Nanobody design against an Aurantimicrobium helix-turn-helix protein

The target was a helix-turn-helix domain-containing protein from Aurantimicrobium, possibly a single domain of it. Its site was a helical surface of mixed charged, polar and hydrophobic residues, with a neighbouring loop.

Target sequence: MSTDSTGLRRMFPGAGWETPAMAGAAEDIDALIDFVMLLRNTRRSEGVTQVQIAERLKTTQSSISEFERIGGDPRIQSLQRYARAMGYRVRLELEKVPSELPGQVQSPKAK

Starting nanobody: QVQLQESGGGLVQAGGSLRLSCAASGSISSNYTVGWYRQAPGKQREFVAISHRRATNYAGSVKGRFTISRDNAKNTVYLQMNSLEPEDTAVYYCNVFESEDIYWGQGTQVTVSA

Structure prediction before any mutation:
Amino acid sequence: MSTDSTGLRRMFPGAGWETPAMAGAAEDIDALIDFVMLLRNTRRSEGVTQVQIAERLKTTQSSISEFERIGGDPRIQSLQRYARAMGYRVRLELEKVPSELPGQVQSPKAK
Amino acid sequence: QVQLQESGGGLVQAGGSLRLSCAASGSISSNYTVGWYRQAPGKQREFVAISHRRATNYAGSVKGRFTISRDNAKNTVYLQMNSLEPEDTAVYYCNVFESEDIYWGQGTQVTVSA
Repeated sequence: MSTDSTGLRRMFPGAGWETPAMAGAAEDIDALIDFVMLLRNTRRSEGVTQVQIAERLKTTQSSISEFERIGGDPRIQSLQRYARAMGYRVRLELEKVPSELPGQVQSPKAK
Repeated sequence: QVQLQESGGGLVQAGGSLRLSCAASGSISSNYTVGWYRQAPGKQREFVAISHRRATNYAGSVKGRFTISRDNAKNTVYLQMNSLEPEDTAVYYCNVFESEDIYWGQGTQVTVSA
């Protein structure tokens, strides 16, 4: 994994700043937001309160509220624990992404 | 406020298909979570499907047979139900999550005969 702690080019947005890595990170942030919202609304649909989830996880209601906040960055284990408290299991899968090289086209295959 | 009305229920033989519709009186943003639940007589309301943008989840008993979808231009949520079994007999309810509120429809009866 590339870490760009000195990326001044990335701090100043423009045509040269939108790399495949940055586009992937934005997509991944959106996917995380979608999944957390799905978990929250599954809880609400089943009539389970934040207090009840907090009790099952031995934490506070305010911690659950913060976990459910849009824009958080929960650990994968936190997502898994929350899902288990709801009676669900998180299943992790990989999907191959297309190549970004000029003149080459890669079709991801279903796993 | 959002008012929801389900339709498309009815009587169908086992192995058949139905598509339920849930029409909303207000706009359904793509940022809203939508879902389907069902309740058979004498039983608790049971989760069927939920969708938030690209994230979806299904009850294990319907996975692979049912598909939730929506058409935001028509303010409508769908549930495609294939390979229906008598155990799928229930009143089906759609819901929509708007901010801190949950709106439920009135329900539509689905009856699957052997």

Numbering runs sequentially along each chain, without an antibody scheme. All structures and outcomes were predictions from modelled interfaces, not measurements.

Initially, the binder's CDR2 lay against target D34, M37 and L38, CDR1 met N41, and CDR3 covered R44 and S45. Its framework reached target S45, E46 and Y88. All changes were made in the binder, each variant being built on the best design so far, called the reference.

1. H52Y and D101G replaced a CDR2 histidine resting against target D34, M37 and L38, and a CDR3 aspartate grazing R44. The variant ranked lower than the starting design, which remained the reference. No reliable binding pose emerged, so neither change could be singled out.

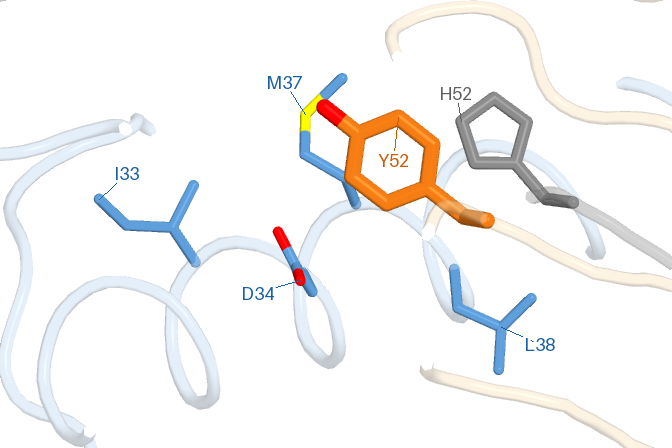
H52Y beside target D34, M37 and L38, with the old side chain gray, the new one orange and target residues blue. These views use one predicted model apiece and draw its polar contacts as dashes; the description keeps to bonds found in a majority of the models.

2. S99N and I102V altered two CDR3 residues at target R44, where the serine made a backbone hydrogen bond and the isoleucine packed. The pair was predicted to be tolerated but was not kept. Binder N99 retained the bond, plausibly because backbone bonding depends little on the side chain, while the shorter V102 only brushed the arginine.

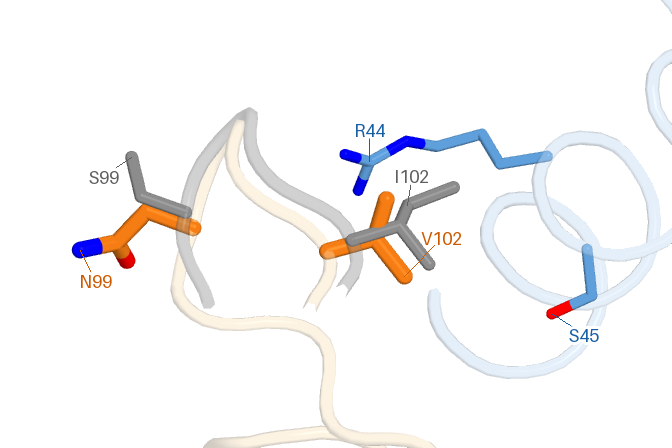
S99N and I102V beside target R44 and S45.

3. E100A and D101F removed two CDR3 acids. The glutamate had formed a salt bridge with target R40 and a backbone hydrogen bond with R44, which the aspartate hardly touched. Predicted binding was worse, with no dependable pose. Losing both negative charges near these arginines may have contributed.

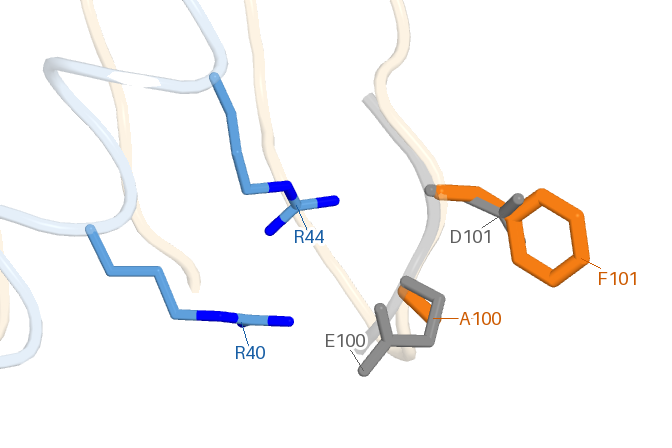
E100A and D101F overlaid on the reference pose, near target R40 and R44.

4. D101S and I102R changed the aspartate skimming target R44 and the isoleucine lying against it. This variant ranked lower and could not be placed confidently. A new arginine facing target R44 may have replaced useful packing with charge repulsion.

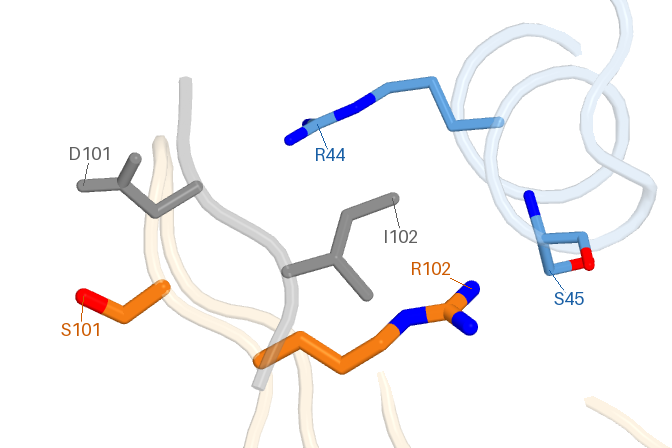
I102R and D101S near target R44 and S45.

5. I50R and F97Q replaced a CDR2 isoleucine contacting target L38, N41 and T42, and a CDR3 phenylalanine contacting N41, R44 and S45. The changes were predicted to be damaging. The pose was uncertain, but polar side chains probably suited one or both packing positions poorly.

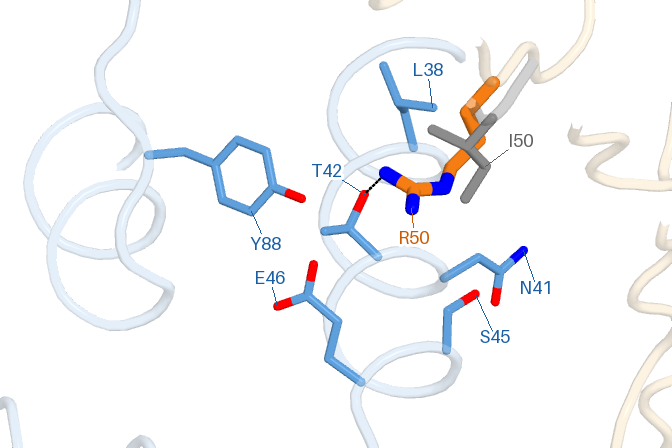
I50R among target L38, N41, T42 and S45.

6. H52Y, D101G and I102V combined earlier changes, at the histidine on target D34, M37 and L38 and the two residues beside R44. The combination ranked lower. Adding the valine did not rescue the first variant's pair, and there were no trustworthy contacts to explain why.

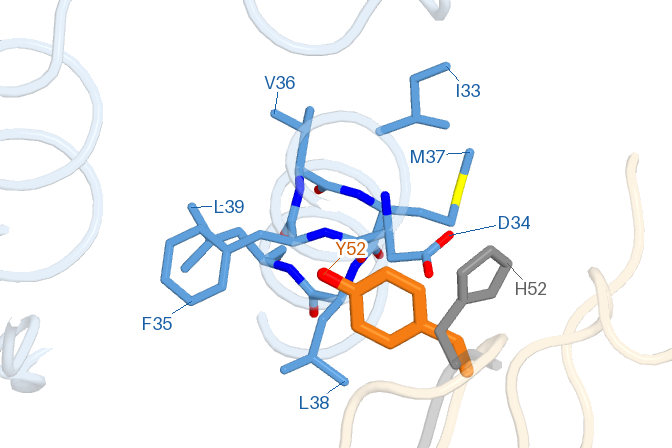
H52Y overlaid on the reference pose, near target D34, M37 and L38.

7. H52N shrank that same histidine, and N57E replaced a CDR2 asparagine in faint contact with target L38 and Y88. The variant was predicted to bind more weakly and lacked a settled pose. Losing the ring's packing surface, or bringing an acid near hydrophobic residues, could have been responsible.

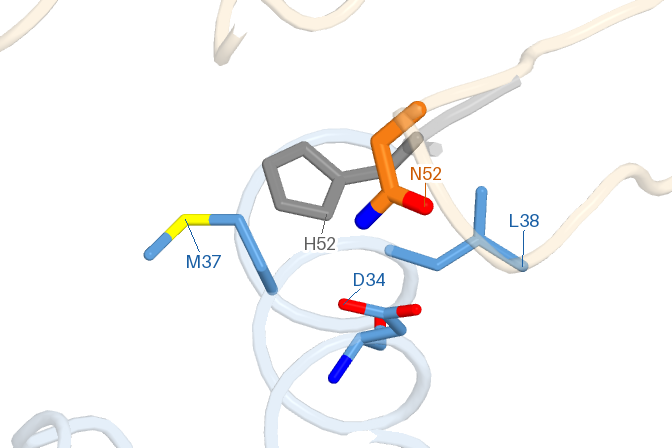
H52N overlaid on the reference pose, beside target D34, M37 and L38.

8. I50P and S51A changed the isoleucine on target L38, N41 and T42 and its neighbour, which scarcely reached L38. The result ranked lower, with no clear placement. Proline lacks a backbone hydrogen-bond donor and may have distorted the strand entering CDR2.

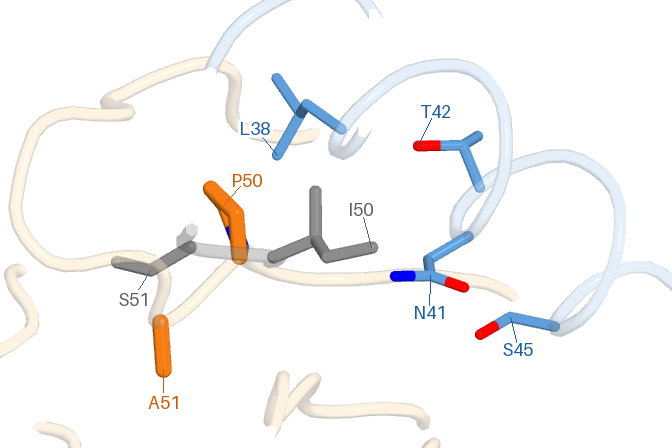
I50P and S51A overlaid on the reference pose, near target L38, N41 and T42.

9. T33K, A55I and N57G came together. The CDR1 threonine had hydrogen-bonded to target N41, the CDR2 alanine had sat against D34 and L38, and the asparagine had brushed L38 and Y88. The set was predicted to be damaging. No pose was reliable, though the larger lysine or isoleucine might have crowded the helix.

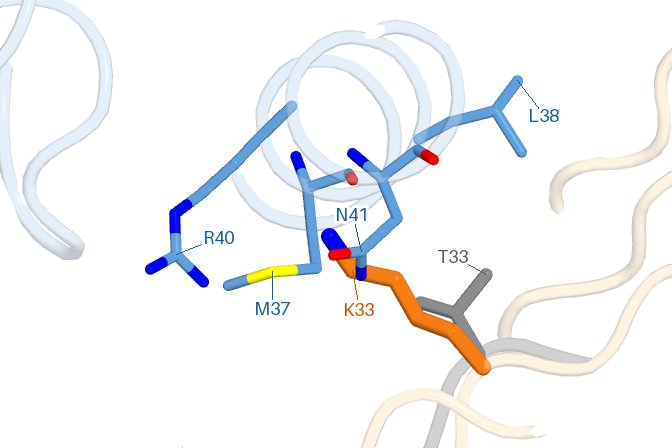
T33K overlaid on the reference pose, near target M37, L38, R40 and N41.

10. F97V and D101G trimmed the phenylalanine on target N41, R44 and S45 and the aspartate grazing R44. The variant was predicted to bind far better and became the reference. Binder V97 still packed against target N41 and R44, while G101 stayed marginal. Binder Y37 gained a hydrogen bond to target E46, and binder E98 took over backbone bonding to target R44 from E100, which also lost its salt bridge with target R40. Smaller side chains may have let CDR3 settle better, although neither change was tested alone.

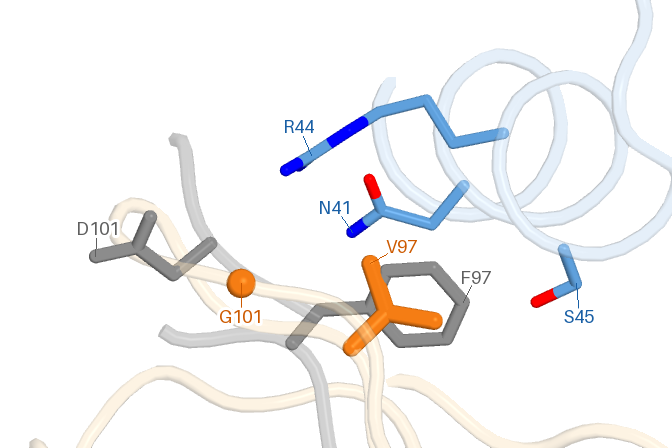
F97V and D101G beside target N41, R44 and S45.

11. N57D and S99G changed the asparagine bordering target L38 and Y88 and the serine that now only skimmed R44. The variant ranked far lower. Binder D57 grazed target L38, G99 and E100 made backbone hydrogen bonds to target R44, and binder R54 gained a salt bridge with target D30. However, target R44 lost its packing with binder V97 and its bond to E98, which may have outweighed those gains.

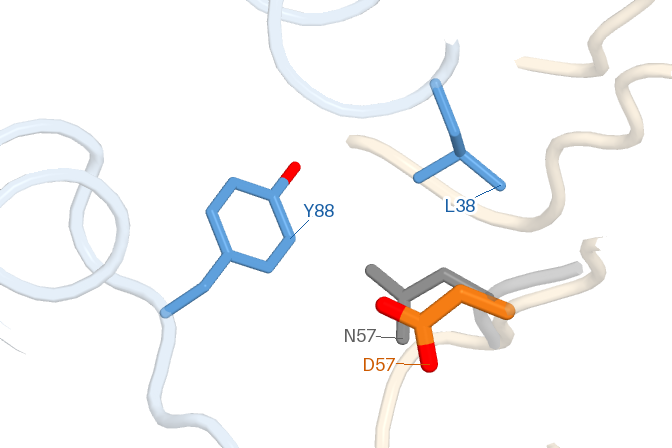
N57D near target L38 and Y88.

12. T33G, S51D and T56A replaced the threonine bonded to target N41 and two CDR2 residues at the edge of L38. Predicted binding was much weaker, and the pose was unresolved. Glycine offered no side chain to target N41, and the new acid may have been unwelcome near the leucine.

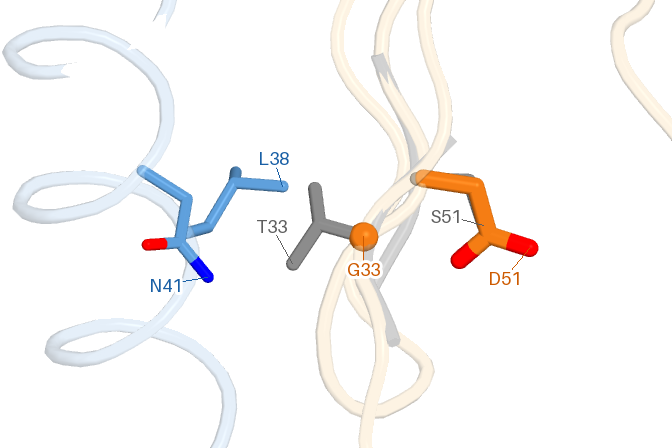
T33G and S51D overlaid on the reference pose, beside target L38 and N41.

13. I28L changed a CDR1 residue without steady target contact, and H52R replaced the histidine on target D34, M37 and L38. The pair was predicted to be very damaging and gave no credible pose. Despite the nearby acid, a flexible arginine may have covered this patch less well than a ring.

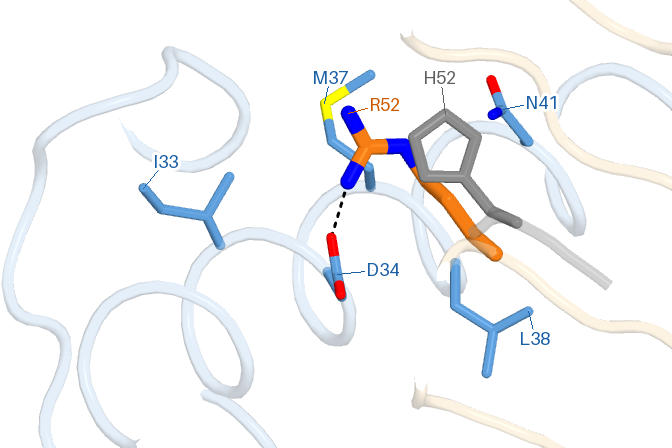
H52R among target D34, M37, L38 and N41.

14. T33Q and S99W enlarged the threonine bonded to target N41 and the serine just reaching R44. This variant ranked far lower, without a dependable placement. Either bulkier side chain could have obstructed the approach to the helix.

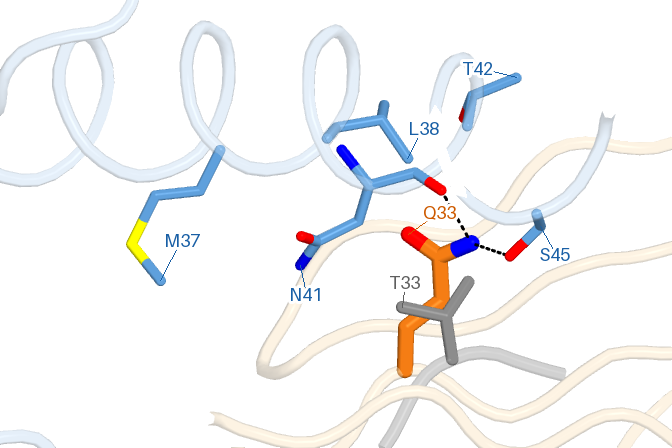
T33Q near target M37, L38, N41 and T42.

15. T33S and H52Y changed the threonine at target N41 and the histidine on D34, M37 and L38. The pair was predicted to be advantageous and became the reference. Both new residues kept those contacts, while binder I50 picked up packing with target N41 and binder R54 a backbone hydrogen bond to target D34. Serine preserved a small hydroxyl group, and tyrosine possibly covered the helix more fully. H52Y had appeared in two lower-ranking variants, so its effect may have depended on the surrounding residues.

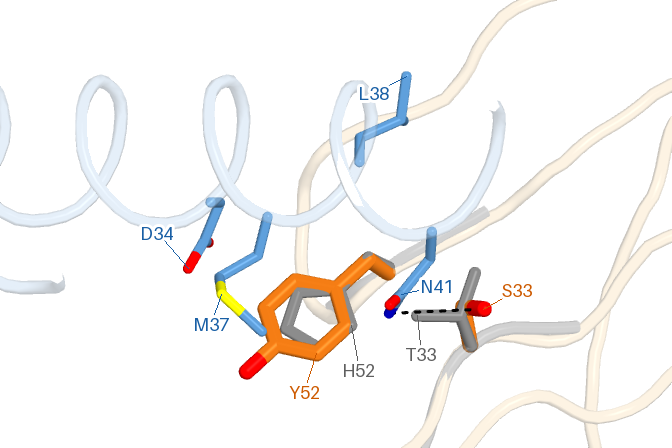
H52Y and T33S beside target D34, M37, L38 and N41.

16. I28L and S99E altered the isoleucine with no lasting target contact and the serine at the fringe of target R44. The variant ranked about level and was not carried forward. Binder L28 stayed uninvolved and E99 formed no salt bridge, suggesting that both positions were peripheral.

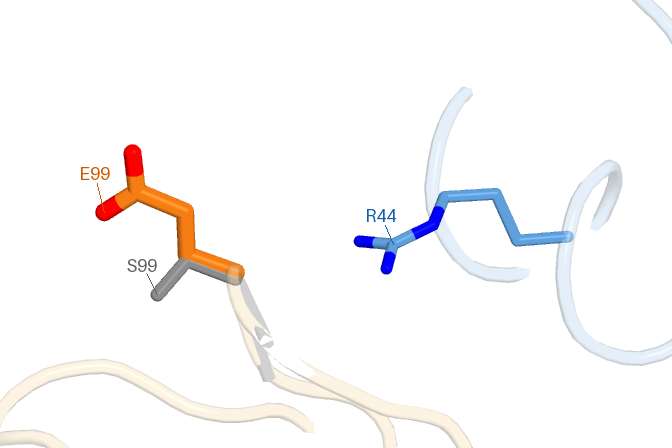
S99E near target R44.

17. Y32D, E98T and I102V replaced a CDR1 tyrosine without steady contact, the glutamate backbone-bonded to target R44, and the isoleucine packed against it. The variant was predicted to bind more tightly and became the reference. Binder T98 and V102 preserved those interactions and D32 made no steady contact, so the contacts did not explain the gain.

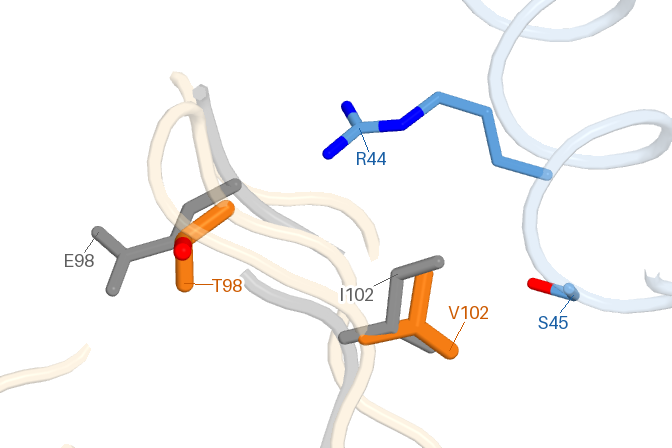
I102V and E98T beside target R44 and S45.

18. Y52K and R53M replaced the tyrosine on target D34, M37 and L38 and the CDR2 arginine salt-bridged to D34. Predicted binding was far worse. Binder K52 formed its own bridge to target D34 and touched M37 but lost L38, while binder M53 hardly reached D34. Binder R54 added packing with target D30, A31 and D34, apparently too little to offset losing the ring and the arginine.

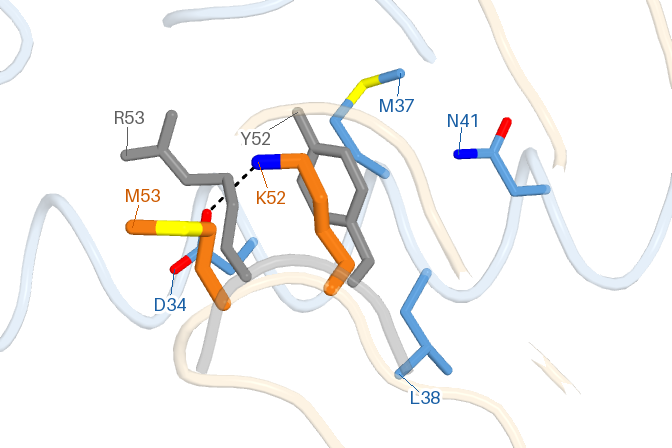
Y52K and R53M near target D34, M37, L38 and N41.

19. R54M and V97I changed the CDR2 arginine, by then salt-bridged to target D30 and D34, and the valine on N41 and R44. The pair was predicted to be tolerated, and the reference stood. Binder M54 lost both bridges but kept the backbone hydrogen bond to target D34, and binder I97 packed as valine had. Those bridges therefore seemed dispensable.

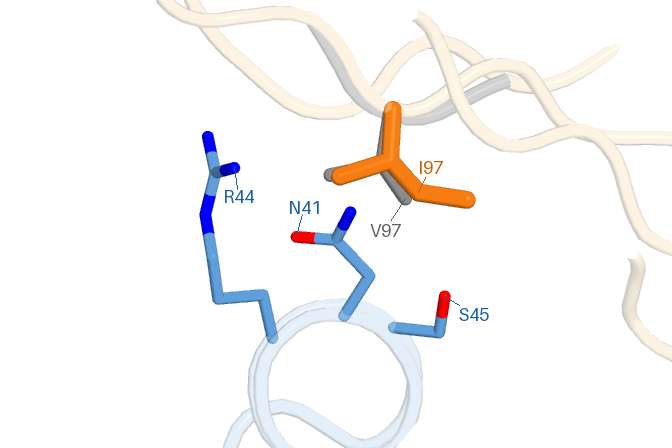
V97I beside target N41, R44 and S45.

The best design was variant 17, carrying Y32D, T33S, H52Y, F97V, E98T, D101G and I102V. It ranked far higher than the start, with a confidently predicted interface.

Final nanobody: QVQLQESGGGLVQAGGSLRLSCAASGSISSNDSVGWYRQAPGKQREFVAISYRRATNYAGSVKGRFTISRDNAKNTVYLQMNSLEPEDTAVYYCNVVTSEGVYWGQGTQVTVSA

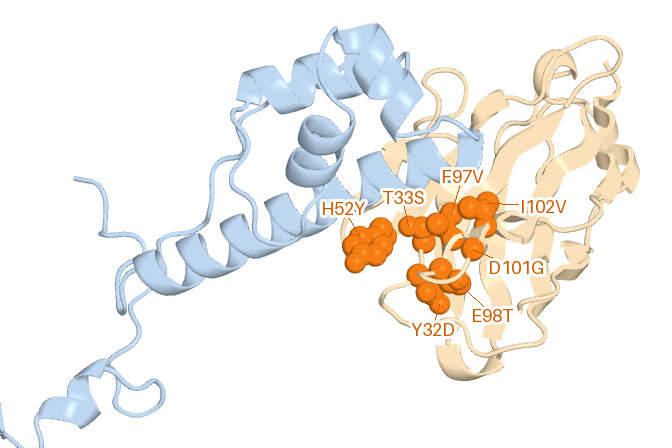
The final complex, with the target pale blue, the binder pale orange and side chains that differ from the start as orange spheres.

The predictions favored close packing along the target helix. At one end, that meant a ring at binder position 52 over target D34, M37 and L38, hydrophobic I50 and small A55 against target L38, and binder R53 paired with target D34. In the middle, target N41 suited a small hydroxyl-bearing residue at binder position 33. Target R44 suited branched aliphatic residues at binder positions 97 and 102, with a backbone hydrogen bond from 98. Binder Y37, F47, N95 and W104 completed the interface at target S45, E46 and Y88, but were never varied.

The predictions disfavored variants with long side chains or glycine at binder position 33, arginine or proline at 50, no ring at 52, or arginine at 102. Extra salt bridges did not reliably help. Because changes always came in groups, these preferences remained inferences about individual positions.